Engineer: The target is phosphoribosylanthranilate isomerase from Bradyrhizobium. Its site combines a helix bearing aromatic and charged side chains, strands open to backbone pairing, and polar loops.

Target sequence: MAPARFSALFLTARVAFIIEWARALKPAIIHLGAAPELLAPDQVATVKAALPDSLIMRSVPVYGEESIDIARTYEGIANYLLLDSHRPSDKQIGALGVPHDWSISRRIVEAVGTSVILAGGLGPDNVAQAIGVVRPAGVDSKTKTDREGSHAKDLERVRRFYEAARKAIAAT

Starting 75-residue minibinder: MKEKIDKFIDEMSEEKKEYLKNLLEIFKNTKKGKKIIKEIEKQKSIEDLKDALDLIFNFFRSIIINLDKPDEVYI

Folding the sequences together gives this model.
Amino acid sequence: MAPARFSALFLTARVAFIIEWARALKPAIIHLGAAPELLAPDQVATVKAALPDSLIMRSVPVYGEESIDIARTYEGIANYLLLDSHRPSDKQIGALGVPHDWSISRRIVEAVGTSVILAGGLGPDNVAQAIGVVRPAGVDSKTKTDREGSHAKDLERVRRFYEAARKAIAAT
Amino acid sequence: MKEKIDKFIDEMSEEKKEYLKNLLEIFKNTKKGKKIIKEIEKQKSIEDLKDALDLIFNFFRSIIINLDKPDEVYI
């Protein structure tokens, strides 16, 4: 197994801040989590141009048919789309930490050429089902692999998440 | 800059505060972590500091698996 690579999540829409810090950190992935109305595709393209050695992961909110149109606007710009839940009043995507409508996410996978990472409330107990429905290029787990009542990772939950995802791939 | 960092930490929820303080202590003891601390110290506005701490709080909190290349994991 290769060593894990660093992904940096930027919740701000401030492009100058993102570029400054991404140049200092040099992450494998620049993950852009600001809501689409705050960070537009041309701004994401500006970040990509400023850091050509990093991959761009753009969060896309999944709440309905409009989400498919949003996903399409990043074709040729983002290397990954990360699909997550979104409340309309939130300034950042993924604040809820719960599953979204996977049927919409499956339609996004079918509609775009960009690699899709499925997120939103995934953990050891639901990732296999999510993979079967959505057929994503990857999966993300955050709170469901934390220790109870903590923001620190639970290594046993991480292992179970990884194993469940591997089993789901093998069953296809 | 240390006082500014401590002030923002003290205003957070206790869970976020504890996690962030532990992470910053780890950074003080590593070469890459010391570089990150220096970058925090360069921040000149309250808005920049808040965004930097939010960025740092989210370090290593996600596990991302590439299903086509499952040895390829991001944190």

Analyst: Structures and outcomes alike are inferred from computational predictions, not measured. Each round edits the parent sequence, the best binder so far.

Engineer: Round one is D51W/L55V/N66K. Binder Asp51 salt-bridges target Arg14 and hydrogen-bonds Thr12, binder Leu55 rests against target Phe10 and Trp21, and binder Asn66 grazes target Tyr80. What happens?

Analyst: Predicted binding is greatly reduced. Binder Lys66 hydrogen-bonds target Tyr80, but Trp51 loses both polar links and Val55 leaves target Trp21. Those losses probably outweigh the gain.

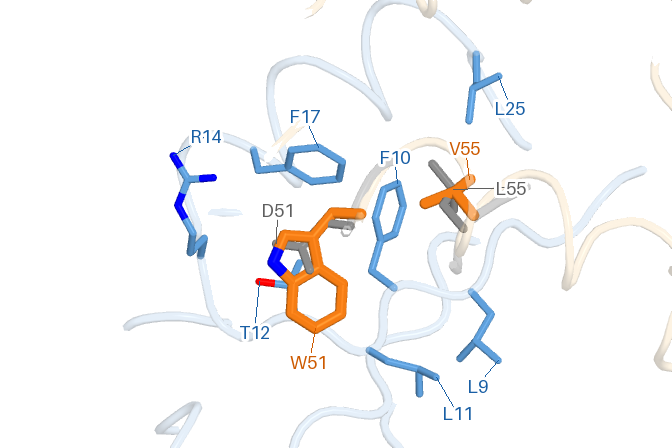
D51W/L55V near target Thr12, Arg14 and Phe17, with old side chains gray, new ones orange and target residues blue. Here and below, any dashes link polar atoms that lie close in one sampled model; the discussion ignores those that don't recur across predictions.

Engineer: And K16R/F60Y? Binder Lys16 brushes target His151, and binder Phe60 meets target Phe6.

Analyst: Predicted binding is essentially unchanged, so the parent sequence stays. Both contacts persist, as might be expected when charge and aromatic character are preserved.

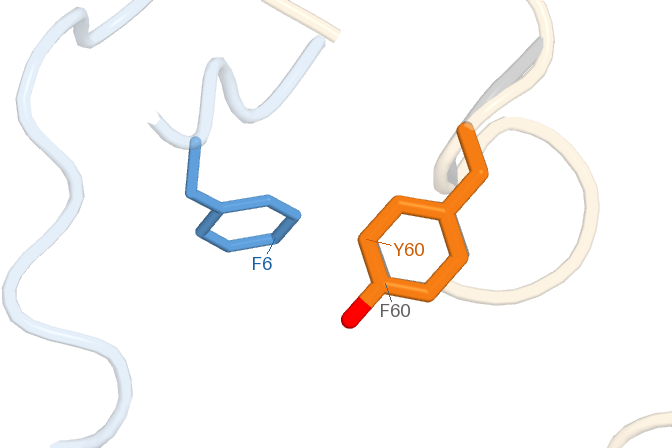
F60Y beside target Phe6.

Engineer: What about E15D/E39K/P70L? Binder Glu15 grazes target His151, Glu39 sits near target Glu20, and Pro70 contacts target Tyr162 and Arg166.

Analyst: Predicted binding is improved, and this becomes the parent sequence. Binder Asp15 hydrogen-bonds target His151, Lys39 salt-bridges target Glu20, and Leu70 keeps proline's contacts. Turning repulsion into attraction is a plausible reason, though no edit is isolated.

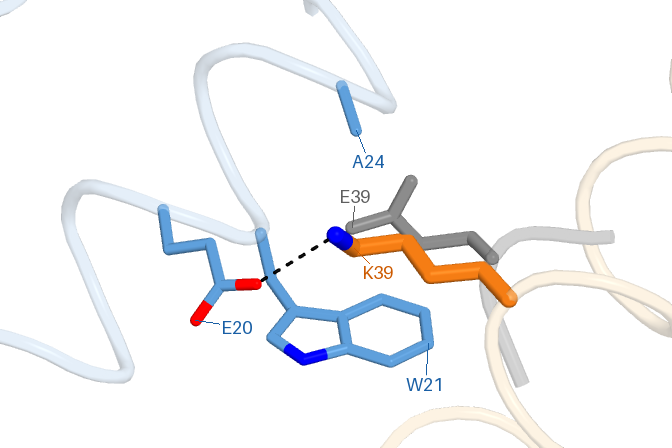
E39K with target Glu20, Trp21 and Ala24.

Engineer: Next is K39L/I63G/Y74F. Binder Lys39 holds that bridge. On the binder's strands, Ile63 contacts target Lys153, Val158 and Phe161, and Tyr74 contacts target Arg5, Ala28 and Ile29.

Analyst: These are expected to hurt. The bridge disappears, binder Gly63 makes only backbone bonds, and Phe74 leaves target Ala28. Lost charge pairing and packing could both contribute.

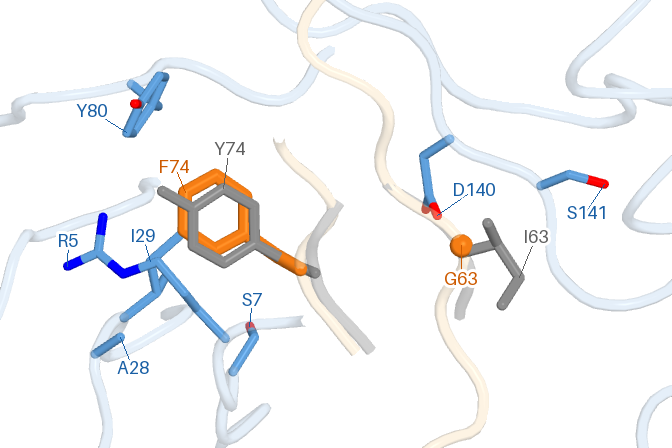
I63G/Y74F with target Arg5, Ile29, Asp140 and Ser141.

Engineer: How does R61M/L67F/I75F fare? Binder Arg61 bonds to target Asp146 and His151, Leu67 nestles against target Ile131, Pro136 and Ile169, and terminal Ile75 touches target Ala4.

Analyst: Predicted binding is reduced. Binder Met61 loses both side-chain bonds, Phe67 trades target Pro136 for Ala165, and Phe75 keeps the same partners. The missing polar bonds or the extra bulk at 67 may be responsible.

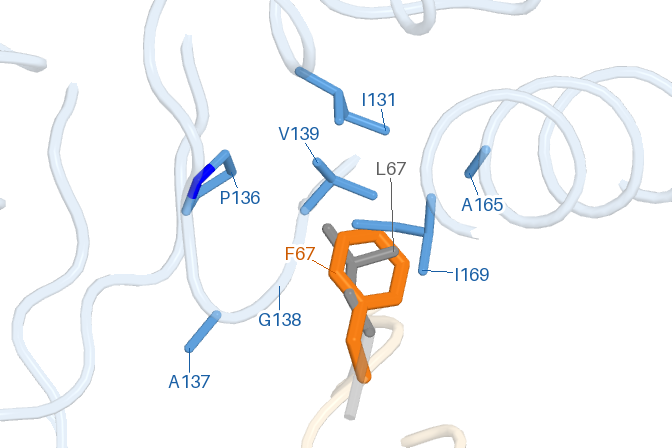
L67F among target Ile131, Pro136, Ala165 and Ile169.

Engineer: K16N/Y19M changes the binder's second helix, where Lys16 skims target His151 and Tyr19 lies against target His151 and Ala152.

Analyst: The pair is expected to hurt. Binder Asn16 hydrogen-bonds target His151, but Met19 leaves target Ala152, and binder Asp15 and Arg61 lose a hydrogen bond and a salt bridge, respectively. The new bond apparently cannot compensate.

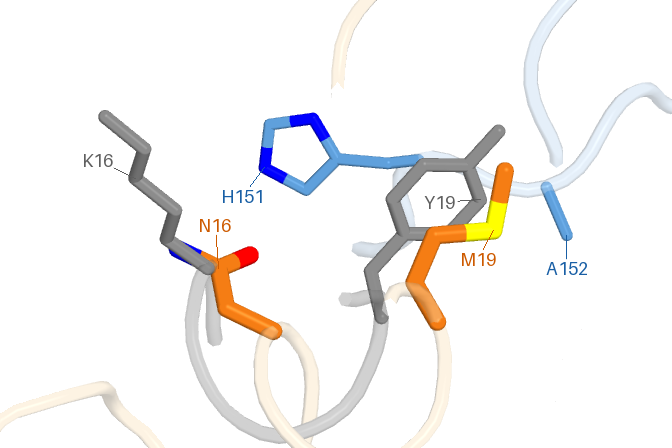
K16N/Y19M beside target His151 and Ala152.

Engineer: And D54P/L67A? Binder Asp54, in the fourth helix, just reaches target Leu11, while Leu67 occupies the hydrophobic patch around target Ile131.

Analyst: Here predicted binding is sharply reduced. Binder Pro54 meets target Leu9 and Leu11, but Ala67 has no lasting contact. Alanine is probably too short, and proline may also distort the helix.

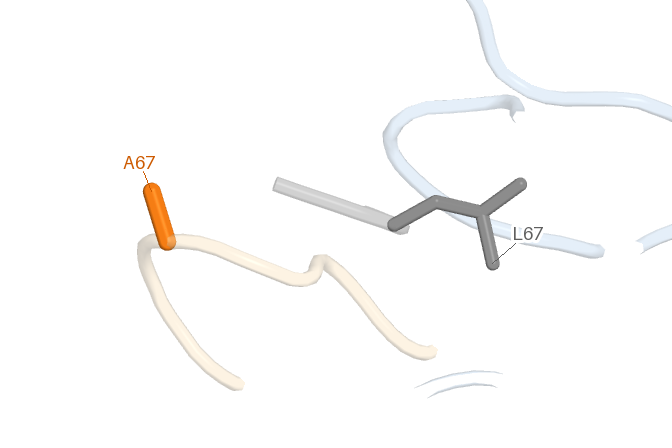
L67A, with the parent binder laid onto the variant's pose.

Engineer: S13P/D68E edits two binder loops. Ser13 has no consistent partner, and Asp68 lightly touches target Ala137.

Analyst: This is expected to help, and both edits enter the parent sequence. Binder Glu68 settles against target Ala137, while Pro13 remains off the interface. Longer reach or a stiffer loop might contribute, but the contacts explain little.

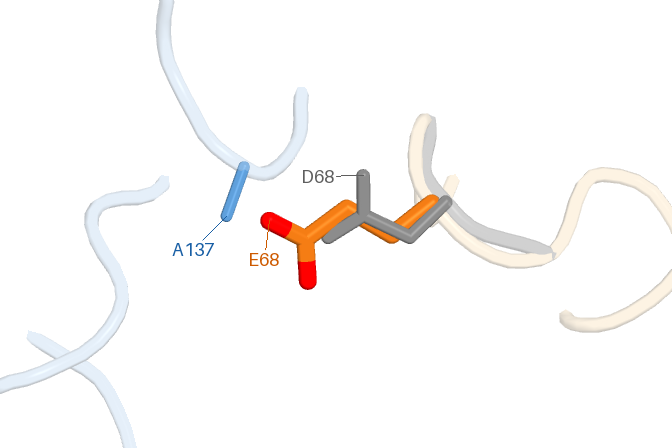
D68E beside target Ala137.

Engineer: What of L67M/L70F? Binder Leu67 sits in its patch, and Leu70 touches target Arg166 while its backbone bonds to target Tyr162.

Analyst: Predicted binding is reduced. Binder Met67 keeps leucine's partners, whereas Phe70 exchanges both of its own for target Ile169. That shift, or methionine's flexibility, may be the cost.

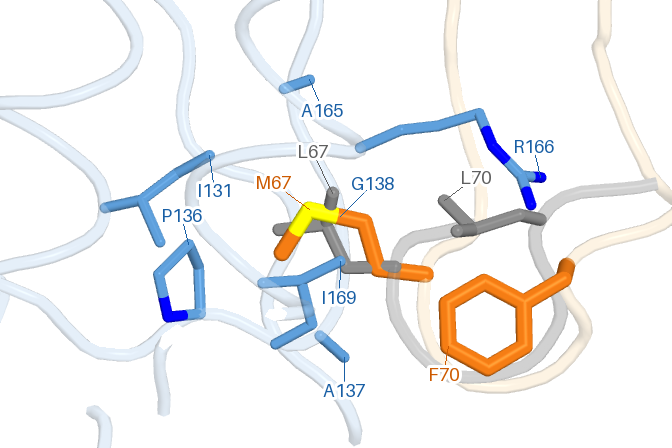
L67M/L70F with target Ile131, Arg166 and Ile169.

Engineer: Then R61H/I75E. Binder Arg61 links target Asp146 and His151, and Ile75 pairs its backbone with target Arg5 and Ser7.

Analyst: They are expected to hurt. Binder Glu75 retains the pairing, but His61 loses both links, plausibly because histidine is shorter and mostly uncharged.

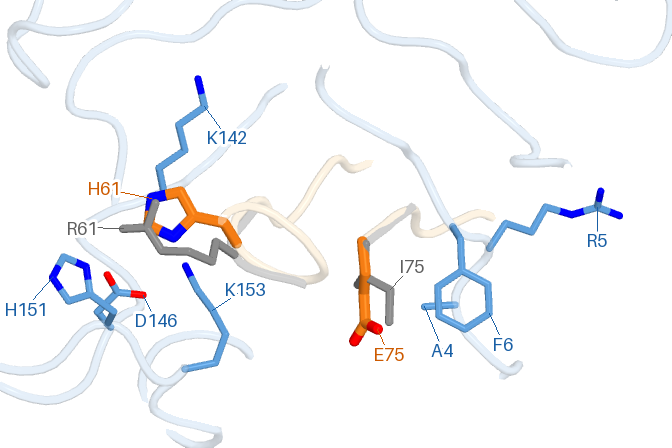
R61H/I75E with target Ala4, Arg5, Asp146 and His151.

Engineer: How about K16R/Y74L? Binder Lys16 grazes target His151, and Tyr74 spans target Arg5, Ala28 and Ile29.

Analyst: With these, predicted binding is reduced. Binder Arg16 stays peripheral, and Leu74 loses target Ala28. K16R appears harmless in round two, so suspicion falls tentatively on the smaller, branched leucine.

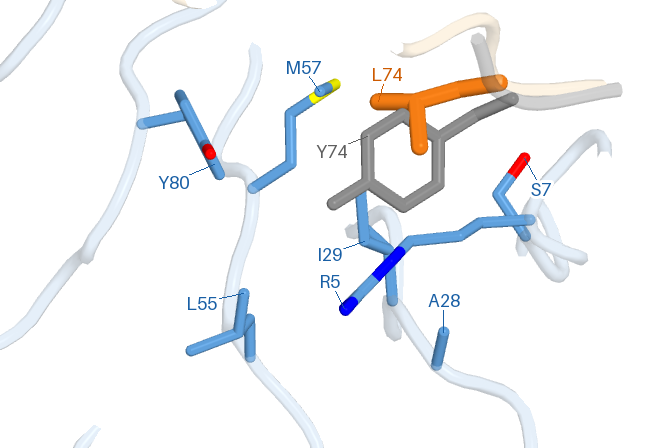
Y74L near target Arg5, Ala28 and Ile29.

Engineer: And S62G/I63G? Binder Ser62 hydrogen-bonds target Asp140, and Ile63 leans on target Lys153 and Val158.

Analyst: The glycines are expected to hurt. Backbone pairing with target Ser141 survives, but the serine's bond and the isoleucine's packing go. Adjacent glycines probably loosen the segment too.

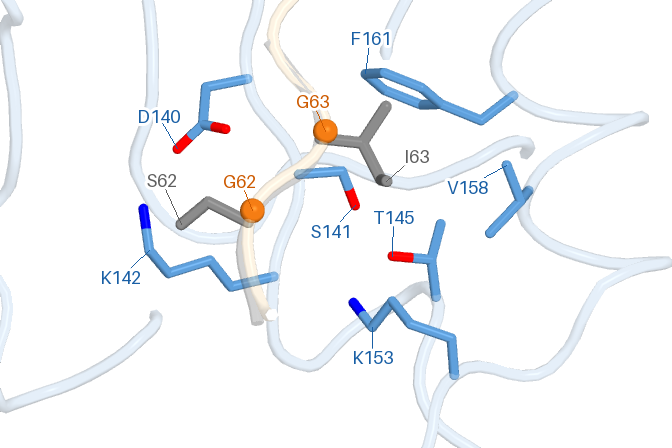
S62G/I63G with target Asp140, Ser141, Lys153 and Val158.

Engineer: Consider D15L/I63Y/Y74M. Binder Asp15 hydrogen-bonds target His151, while binder Ile63 and Tyr74 pack as just described.

Analyst: Predicted binding is about unchanged, and the parent sequence stands. Binder Leu15 touches target Gly149, Tyr63 meets target Met1, Val158 and Phe161, and Met74 meets target Ile29 and Tyr80. New packing may offset the lost contacts.

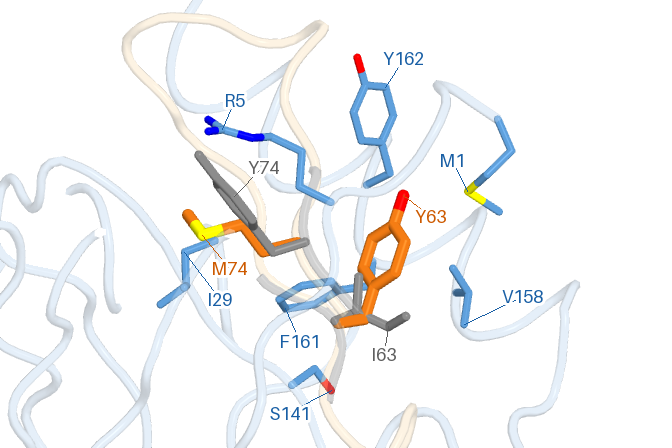
I63Y/Y74M with target Met1, Ile29, Val158 and Phe161.

Engineer: What follows from D51I/R61E? Binder Asp51 and Arg61 form salt bridges with target Arg14 and Asp146, respectively.

Analyst: These are expected to hurt badly. Both bridges vanish, though binder Ile51 still touches target Thr12 and Phe17. Binder Glu61 keeps only a backbone bond to target Lys153, and target Asp146 may repel it.

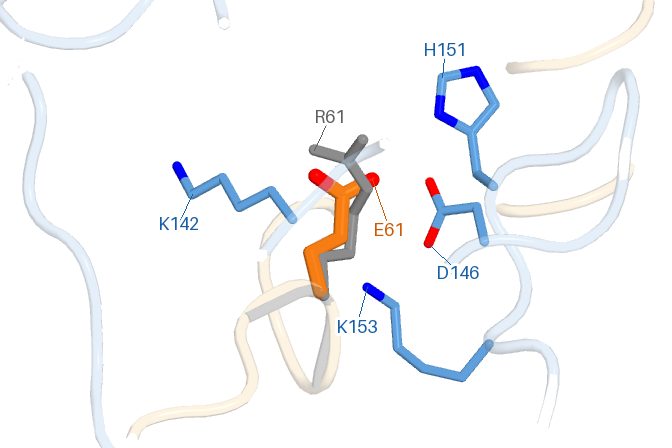
R61E with target Lys142, Asp146, His151 and Lys153.

Engineer: And K2D/I40L? Binder Lys2 has no regular target contact, and Ile40, in the third helix, rests on target Trp21.

Analyst: Predicted binding is improved, so both edits are kept. Binder Asp2 stays off the interface, and Leu40 only brushes target Trp21. The contacts do not explain the gain.

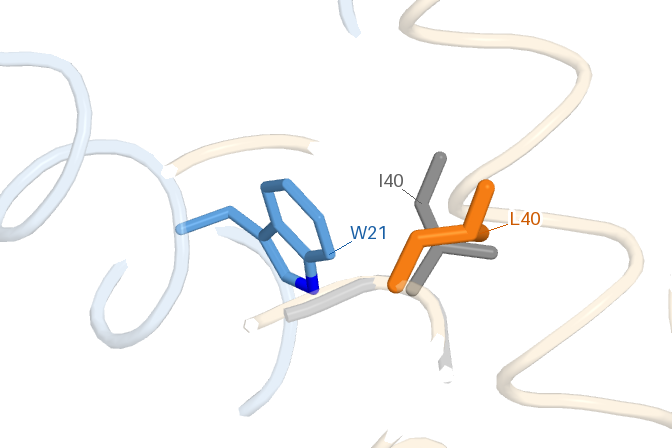
I40L beside target Trp21.

Engineer: Which design is best overall?

Analyst: The one carrying K2D/S13P/E15D/E39K/I40L/D68E/P70L. Its predicted binding is greatly improved over the start, with a confidently modelled interface.

Its sequence: MDEKIDKFIDEMPEDKKEYLKNLLEIFKNTKKGKKIIKKLEKQKSIEDLKDALDLIFNFFRSIIINLEKLDEVYI

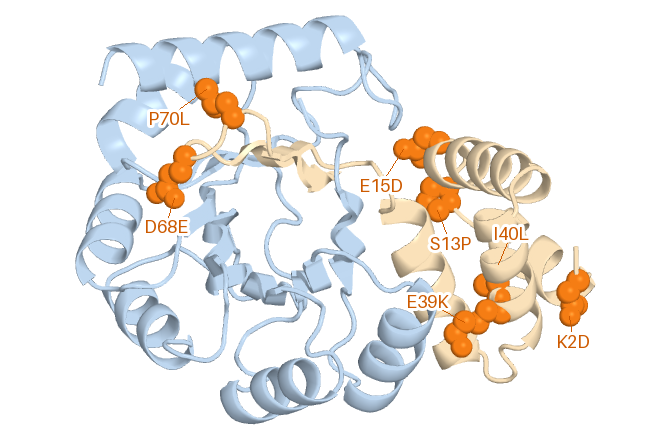
The final complex, with the target pale blue, the binder pale orange and side chains that differ from the start as orange spheres.

Engineer: What does this target want from a binder?

Analyst: Edits come in groups, so single-position lessons are inferences. The predictions favor complementary charges: binder Asp51 against target Arg14, Arg61 against target Asp146, and Lys39 against target Glu20. They also favor hydrophobic packing, with binder Leu55 on target Phe10 and Trp21, Leu67 by target Ile131 and Ile169, and a substantial side chain at 63 by target Val158. Binder positions 63, 65, 73 and 75 pair their backbones with target strands, and tyrosine suits 74, though methionine may serve.

They disfavor removing or reversing those charges, glycines at binder 62 and 63, replacing binder Leu67, and possibly proline within the fourth helix.